The target is a DUF2442 domain-containing protein from Gammaproteobacteria: MKLKCFEHLEGYRFMLTFENGEIKQADLQELIGAYVAPDALSTARINPEWECLEFNDGMVDIEPKTLYRYATAAESRQAA

Our starting antibody Fv, numbered sequentially along each chain, is: VH: QVQLVQSGAEVRKPGASVTVSCKTSGYTFTDYAIVWVRQAPGQGLEWMGVILPKYDAPYFAQKFKGRVTLTRDTSTSTVFMELSSLRSDDTAIYYCARRSPSISEGSAPGAYDFWGQGTLVTVSS VL: DIVMTQSPLSLPVTPGEAASISCRSSQSVLWSPGKYVLDWYLQKPGQSPQLLIYLASNRDTGVPHRFSGSGSGTEFTLKISRVEAEDVGVYYCMQSNLRPTFGQGTKVEIK

Backbone model:
Amino acid sequence: MKLKCFEHLEGYRFMLTFENGEIKQADLQELIGAYVAPDALSTARINPEWECLEFNDGMVDIEPKTLYRYATAAESRQAA
Amino acid sequence: QVQLVQSGAEVRKPGASVTVSCKTSGYTFTDYAIVWVRQAPGQGLEWMGVILPKYDAPYFAQKFKGRVTLTRDTSTSTVFMELSSLRSDDTAIYYCARRSPSISEGSAPGAYDFWGQGTLVTVSS
Amino acid sequence: DIVMTQSPLSLPVTPGEAASISCRSSQSVLWSPGKYVLDWYLQKPGQSPQLLIYLASNRDTGVPHRFSGSGSGTEFTLKISRVEAEDVGVYYCMQSNLRPTFGQGTKVEIK
Repeated sequence: MKLKCFEHLEGYRFMLTFENGEIKQADLQELIGAYVAPDALSTARINPEWECLEFNDGMVDIEPKTLYRYATAAESRQAA
Repeated sequence: QVQLVQSGAEVRKPGASVTVSCKTSGYTFTDYAIVWVRQAPGQGLEWMGVILPKYDAPYFAQKFKGRVTLTRDTSTSTVFMELSSLRSDDTAIYYCARRSPSISEGSAPGAYDFWGQGTLVTVSS
Repeated sequence: DIVMTQSPLSLPVTPGEAASISCRSSQSVLWSPGKYVLDWYLQKPGQSPQLLIYLASNRDTGVPHRFSGSGSGTEFTLKISRVEAEDVGVYYCMQSNLRPTFGQGTKVEIK
């Protein structure tokens, strides 16, 4: 499941739009907080070849299926 | 007592794959990341990758992308490292280690506080 | 990747003498104000690595006070105030500010 686009909200929170049209808001702290320093969150971009979310010029990238699964689980916790 | 117990030594031919297991005990498996580090004979330590077991979320060193797969089985508190397309220079001792949690307030990444005993993988023709 | 360079690579010492190992990074390992993600590990002969120092200067539980870490920016030092026989082995620095990388190791041995 590829990432189509994103919006950085605040802190580690992101709005994620996937290629299937789903839009998910997720706090990425638990997924990337030990790999991406707070000051490096502004380096977020979509890798043009793999269409994955990456940070620090590609030093940290997230497999799209992992990101989708994480964001889906985060939605379920918030809805419950 | 925290323990990380790895599977036994392996011998493979070039081109094959190998899987090393790391069974954890003495702590809540999903609360800590598991890292993989290898050491070729007479050489230093080389970081390979890490998995967040709670999310089945792996991260890899660039050198190993496409060749390393990290998975976990939460029912047995075990992490698996598979290295494919083996070459002779993959001969090394492979270690798993637990990363201390640094989960609050934009905390810095944790250090590796507990290590497995190591697994020798020998790749020879 | 951030390259970590240790010196010296070999450090023969007389028991009771001080030892000093330096570690230099190719770029800053500053994670946040006051936090440098620079750790030190010791690998004794025939053993797995063990954590000594984390965040440049904090000793892990049970590490003797003769070990101390210091540094900032790109330059870090591990000091052993009085080397004991049990301190022999290979010392590694590691950064986790970006994708983790180790230094080459410093072999400390009794001469």

Every structure and binding verdict here comes from computation, and none from measurement.

## Candidate 1

We begin with three heavy-chain mutations: Tyr55Ser and Pro58Lys in CDR-H2, and Pro109Phe in CDR-H3. The parent, our starting design, has no reliable docking position, so we cannot say what these residues touch. The candidate is a poorer predicted binder. Its placement is also uncertain, leaving no contacts to interpret.

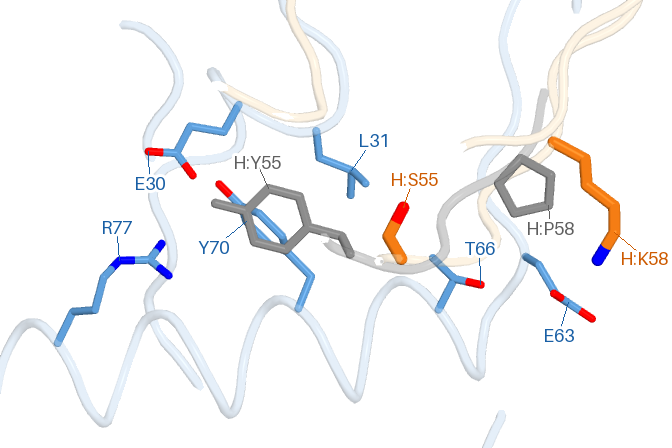
Heavy-chain Tyr55Ser and Pro58Lys with target residues including Glu30, Leu31 and Tyr70; old side chains are gray, new ones orange and target residues blue. Each close-up shows one of several predicted models, with close polar atoms joined by dashes; some don't hold up in repeat predictions, and the text doesn't count them.

## Candidate 2

From the same parent, we try heavy-chain Tyr59Ser in CDR-H2 and light-chain Arg99Asn in CDR-L3, shortening two residues with no established partners. Computed binding goes down. Again no dependable complex emerges to tell us why.

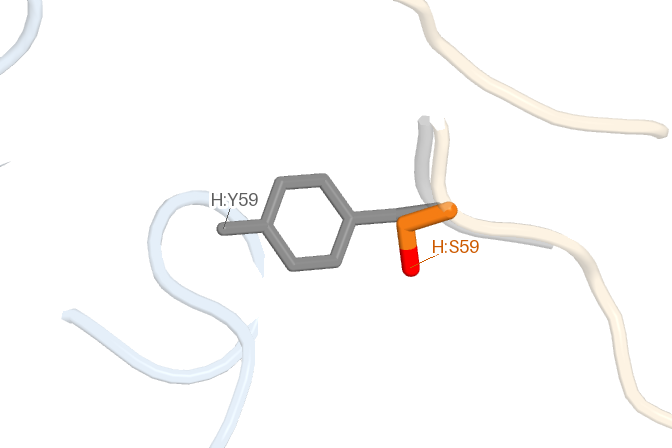
Heavy-chain Tyr59Ser, parent overlaid on candidate, with no target residue near enough to draw.

## Candidate 3

Next come heavy-chain Arg99Gly and Ala108Gly in CDR-H3, with light-chain Lys35Ile in CDR-L1, none at a known contact. This combination is predicted to bind worse, and its placement remains unresolved. Two extra glycines might loosen the loop, but that is conjecture.

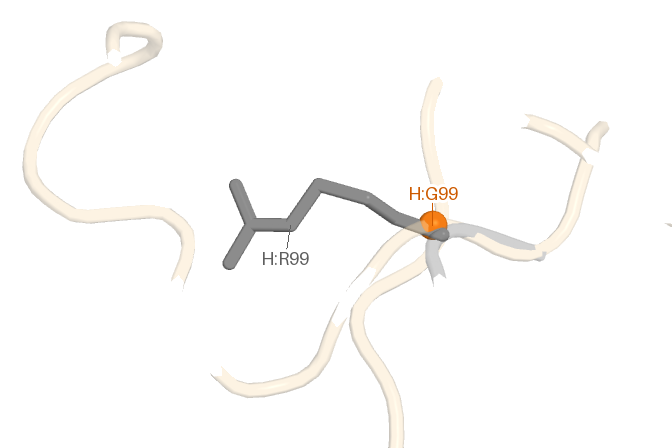
Heavy-chain Arg99Gly, parent overlaid on candidate, with no target residue within drawing range.

## Candidate 4

Now consider heavy-chain Ser102Pro and Gly106Pro in CDR-H3, plus light-chain Ser32Thr in CDR-L1, again with no earlier contacts to guide us. Computed binding goes up sharply, and this becomes the parent.

We now have a credible complex. Heavy-chain Pro106 rests against target Gln29 and Gly33, and light-chain Thr32 against target Pro38, while heavy-chain Pro102 has no lasting partner. Prolines restrict the backbone and may hold CDR-H3 in a suitable shape, though we cannot divide the credit among the three mutations.

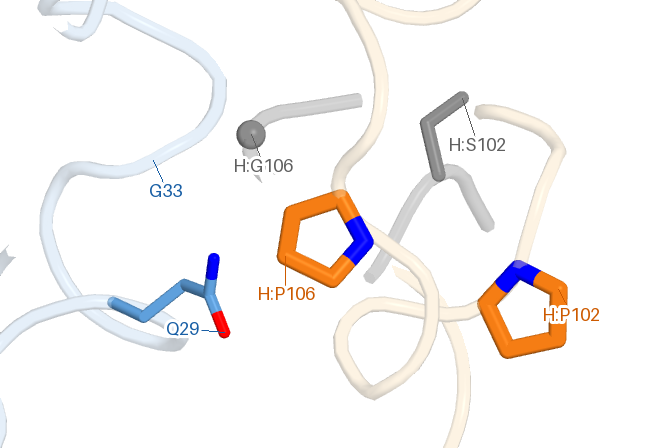
Heavy-chain Gly106Pro and Ser102Pro with target Gln29 and Gly33, parent overlaid on candidate.

## Candidate 5

Here the heavy chain takes Tyr55Phe, Ile103Arg and Ser104Ala. Tyr55 hydrogen-bonds to target Glu30 and packs against both it and Tyr70; the two CDR-H3 residues only graze Glu30. The set is expected to reduce affinity greatly.

Phe55 keeps the packing but lacks the hydroxyl for that bond. Neither Arg103 nor Ala104 holds a contact, so the added positive charge finds no steady salt bridge. Heavy-chain Pro106 also leaves target Gln29. Heavy-chain Tyr59 gains target Val60 and light-chain Trp31 gains Pro38, apparently too little to compensate.

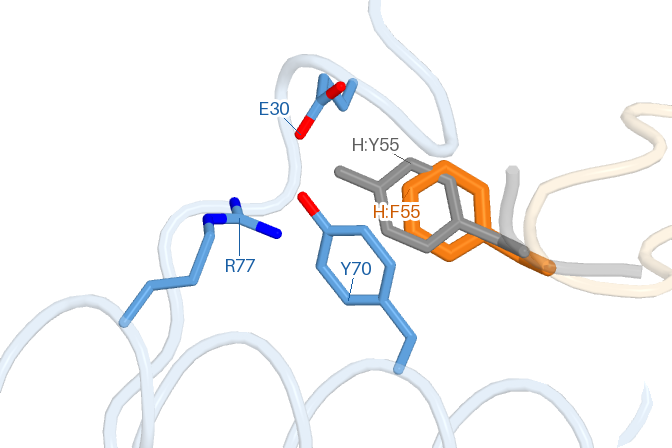
Heavy-chain Tyr55Phe with target Glu30, Tyr70 and Arg77.

## Candidate 6

Take heavy-chain Arg99Ile and Ile103Asn together with light-chain Trp31Asn. Arg99, in CDR-H3, hydrogen-bonds to target Tyr35, and Ile103 brushes Glu30. Trp31, in CDR-L1, lies along the target loop from Gly33 to Ala37.

The result is a much poorer predicted binder, with no trustworthy placement. Asparagine cannot cover a loop as tryptophan's broad ring does, and isoleucine's side chain cannot hydrogen-bond, so either loss could matter.

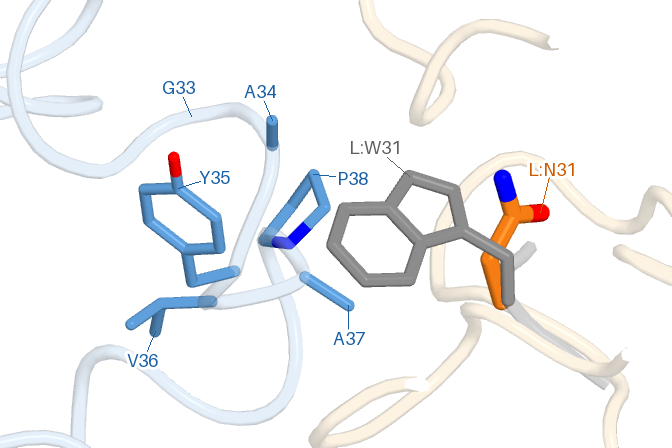
Light-chain Trp31Asn with target Gly33 through Pro38, candidate overlaid on parent.

## Candidate 7

We pair heavy-chain Tyr55Leu with Pro109Met. The tyrosine sits against target Glu30 and Tyr70, bonding to the former, and the proline contacts Ala34. Computed binding goes down steeply, and the docking becomes uncertain. Leucine may be a poor substitute for a flat ring, or methionine may relax a loop that proline constrains.

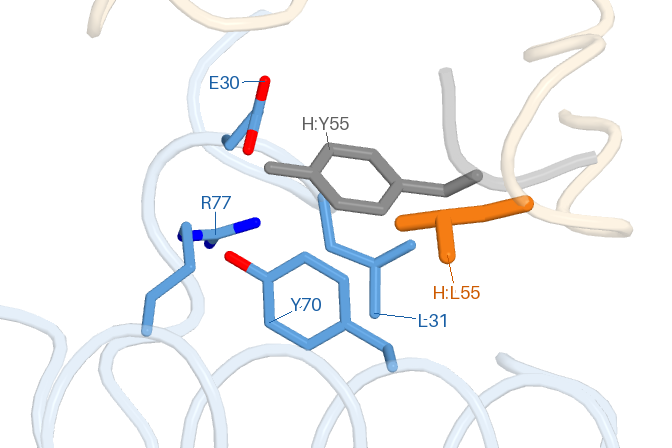
Heavy-chain Tyr55Leu with target Glu30, Leu31, Tyr70 and Arg77.

## Candidate 8

Heavy-chain Tyr55Ile and Arg99Lys replace the residues that hydrogen-bond to target Glu30 and Tyr35, respectively. This pair is predicted to bind far worse, without a well-defined complex. Lysine preserves the charge but not arginine's flat, branched tip, and isoleucine offers no ring to target Tyr70. Keeping charge and hydrophobicity alone seems insufficient.

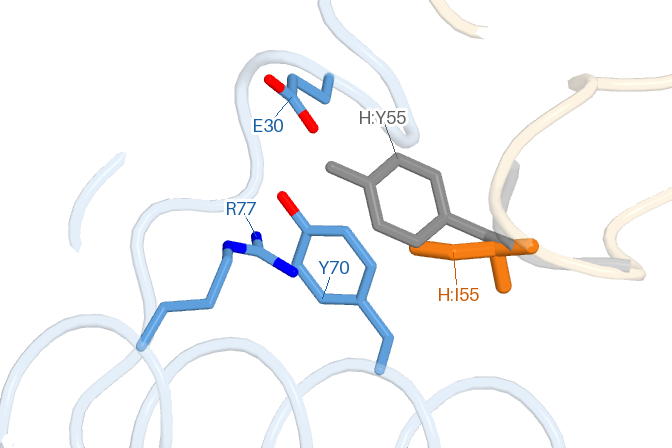
Heavy-chain Tyr55Ile with target Glu30, Tyr70 and Arg77.

## Candidate 9

The mutations are heavy-chain Val50Ile and Asp56Ser in CDR-H2, and Ser104Gly. Val50 packs against target Tyr35, Asp56 makes a backbone hydrogen bond to Arg69, and Ser104 skims Glu30. Together they are expected to reduce affinity.

Ile50 and Gly104 keep those contacts, and heavy-chain Tyr59 picks up target Val60. Ser56, however, only grazes target Thr66 and Arg69. Losing the bond, and a negative charge near arginine, is a plausible cause.

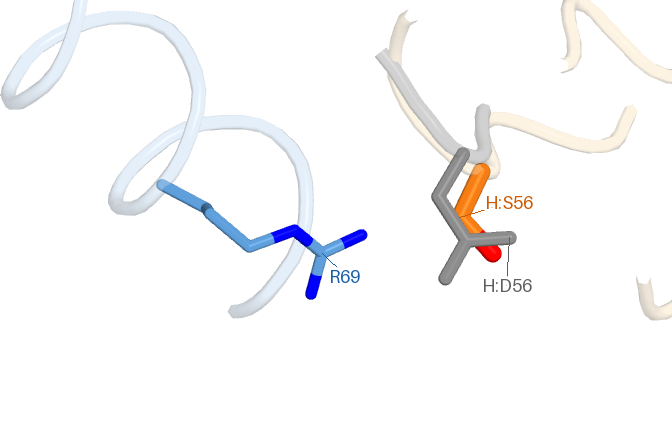
Heavy-chain Asp56Ser with target Arg69.

## Candidate 10

Now we combine heavy-chain Arg99Phe, at the hydrogen bond to target Tyr35, with light-chain Thr32Leu, at the contact with Pro38. We get a poorer predicted binder. Leu32 still meets Pro38, while Phe99 leans on target Ala34. The complex survives without arginine, but nonpolar packing probably fails to repay the missing bond.

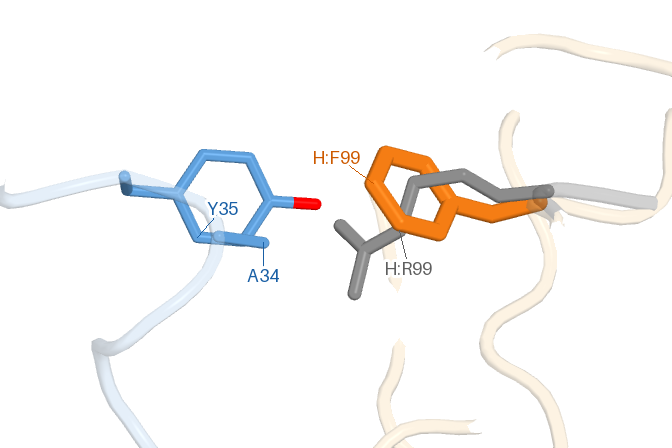
Heavy-chain Arg99Phe with target Ala34 and Tyr35.

## Candidate 11

Heavy-chain Tyr55Phe returns, this time with Ala108Val. Tyr55 has its usual partners, target Glu30 and Tyr70, while Ala108 has no consistent contact. Computed binding goes up, and we adopt this as the parent.

Phe55 loses the hydrogen bond to Glu30 but keeps its packing, adds target Leu31 and makes a backbone hydrogen bond to Arg69. Val108 just reaches target Ala34, heavy-chain Tyr59 gains Val60, and heavy-chain Pro106 gains Glu30. Without its hydroxyl, the ring may settle better between the target's helical segments, although valine could share the credit. Candidate 5's decline therefore probably involves its mutations at 103 and 104.

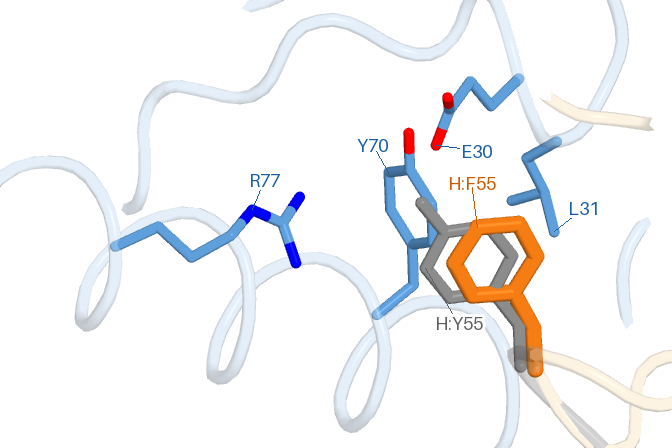
Heavy-chain Tyr55Phe with target Glu30, Leu31, Tyr70 and Arg77.

## Candidate 12

On this new parent we make heavy-chain Asp56Ile and Pro109Val. Asp56 has its backbone bond to target Arg69, and Pro109 lightly touches Ala34. The candidate is predicted to bind much worse and cannot be placed with confidence. Both newcomers branch close to the backbone and might distort their loops; isoleucine also removes the negative charge near Arg69.

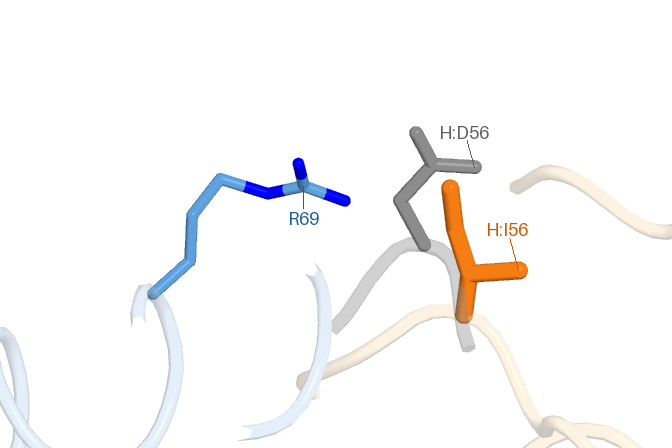
Heavy-chain Asp56Ile with target Arg69.

## Candidate 13

Consider heavy-chain Phe55Leu and Tyr59Glu with light-chain Leu98Arg. Phe55 contacts target Glu30, Leu31, Arg69 and Tyr70. Tyr59 hydrogen-bonds to the backbone of target Leu31 and packs against Tyr35 and Val60, while Leu98, in CDR-L3, meets Met59.

Computed binding falls a long way, and no reliable arrangement remains. Removing two rings and putting charges against largely nonpolar partners likely undermines the fit.

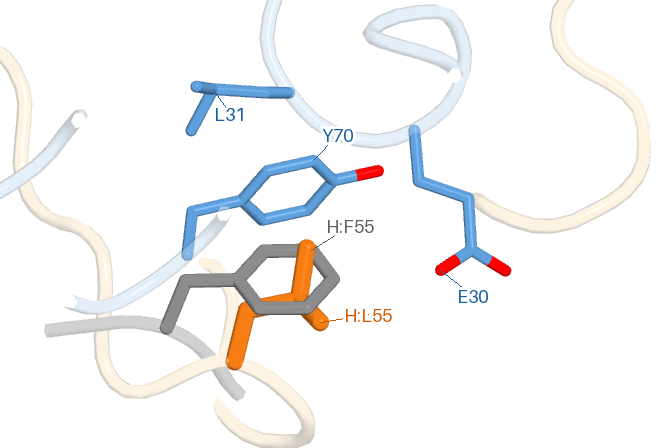
Heavy-chain Phe55Leu with target Glu30, Leu31 and Tyr70.

## Candidate 14

Heavy-chain Pro106Tyr and Pro109Trp put large aromatics into CDR-H3. Pro106 nestles against target Gln29, Glu30 and Gly33, and Pro109 grazes Ala34. These mutations are expected to reduce affinity severely. With no convincing complex to inspect, we can only suspect crowding or lost loop rigidity.

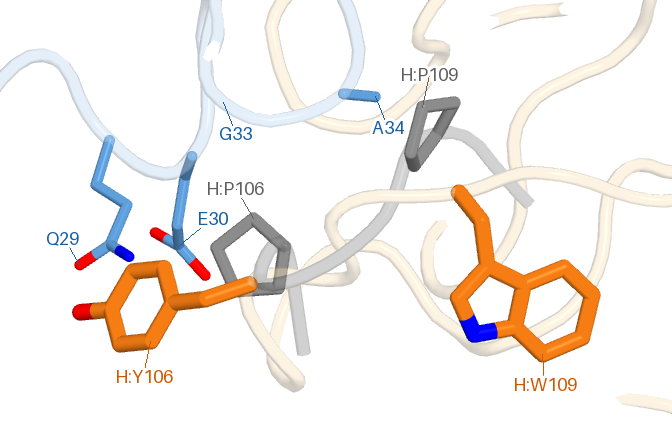
Heavy-chain Pro106Tyr and Pro109Trp with target Gln29, Glu30, Gly33 and Ala34.

## Candidate 15

Heavy-chain Phe55Tyr and Pro106Gly restore two starting residues. Both positions currently touch target Glu30, with Phe55 also engaging Leu31, Arg69 and Tyr70, and Pro106 engaging Gln29 and Gly33. This version is predicted to bind worse.

Tyr55 regains its bond to Glu30 but gives up Leu31 and Arg69. Gly106 trades packing for a backbone-to-backbone hydrogen bond with target Ala34. Close packing and a stiffer loop appear to be worth more than these two bonds.

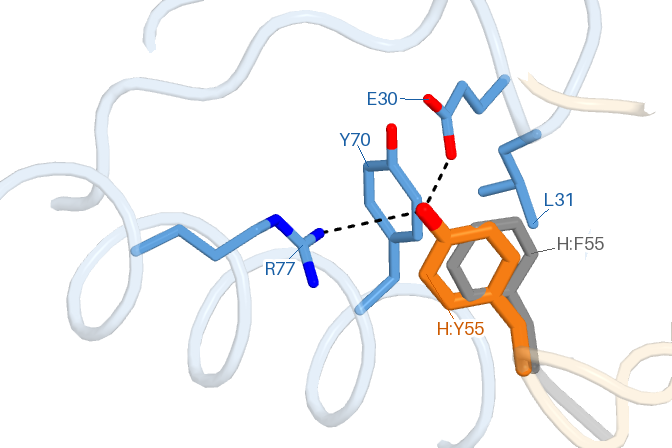
Heavy-chain Phe55Tyr with target Glu30, Leu31, Tyr70 and Arg77.

## Candidate 16

We turn to heavy-chain Thr30Ile in CDR-H1 and Ser107Glu in CDR-H3, neither of which starts with a stable target contact. The candidate is a better predicted binder, and we keep both mutations. Ile30 still has no regular partner and Glu107 only brushes target Gln29, so their contacts do not explain the gain.

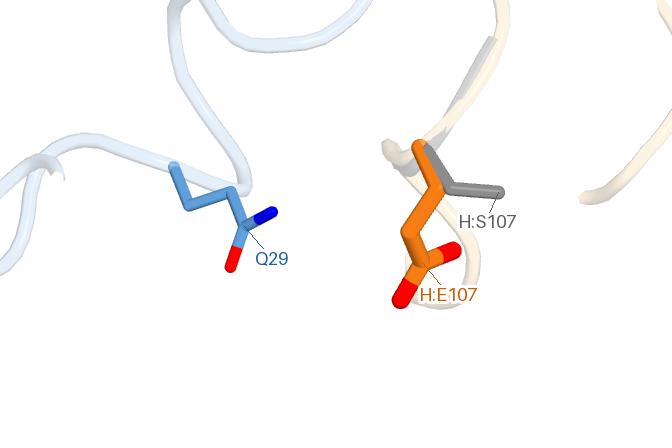
Heavy-chain Ser107Glu with target Gln29.

## What the predictions favor

Candidate 16 is our best design overall, predicted to bind far better than the start. It carries heavy-chain Thr30Ile, Tyr55Phe, Ser102Pro, Gly106Pro, Ser107Glu and Ala108Val, plus light-chain Ser32Thr.

Its sequence is: VH: QVQLVQSGAEVRKPGASVTVSCKTSGYTFIDYAIVWVRQAPGQGLEWMGVILPKFDAPYFAQKFKGRVTLTRDTSTSTVFMELSSLRSDDTAIYYCARRSPPISEPEVPGAYDFWGQGTLVTVSS VL: DIVMTQSPLSLPVTPGEAASISCRSSQSVLWTPGKYVLDWYLQKPGQSPQLLIYLASNRDTGVPHRFSGSGSGTEFTLKISRVEAEDVGVYYCMQSNLRPTFGQGTKVEIK

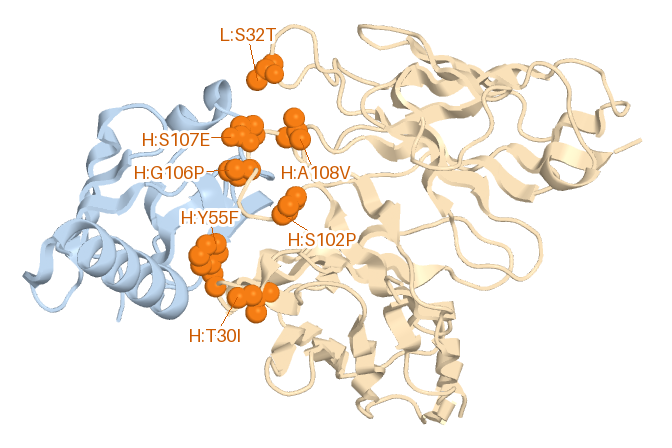
The whole final complex, with the target pale blue, the binder pale orange and side chains differing from the start as orange spheres.

For the target's helical surface, the predictions favor an aromatic ring at heavy-chain 55, with phenylalanine fitting against Glu30, Leu31 and Tyr70, and aspartate at 56 beside Arg69. Around target Tyr35, they favor heavy-chain Val50, Tyr59 and a hydrogen-bonding Arg99. In CDR-H3, they favor prolines at 102, 106 and 109, with Pro106 and Ile103 packing against target Glu30.

The light chain supplies Trp31's broad ring along target Ala34 to Ala37, Thr32 against Pro38 and nonpolar Leu98 against Met59. The final model also pairs heavy-chain Lys54 with target Glu30 and heavy-chain Lys65 with target Asp61, two salt bridges that no mutation tests.

Because every candidate combines mutations, these preferences remain inferences. The predictions argue against stripping the aromatic rings, putting charges on nonpolar contacts, replacing heavy-chain Asp56 or Arg99, and swapping the CDR-H3 prolines for bulkier or more flexible residues.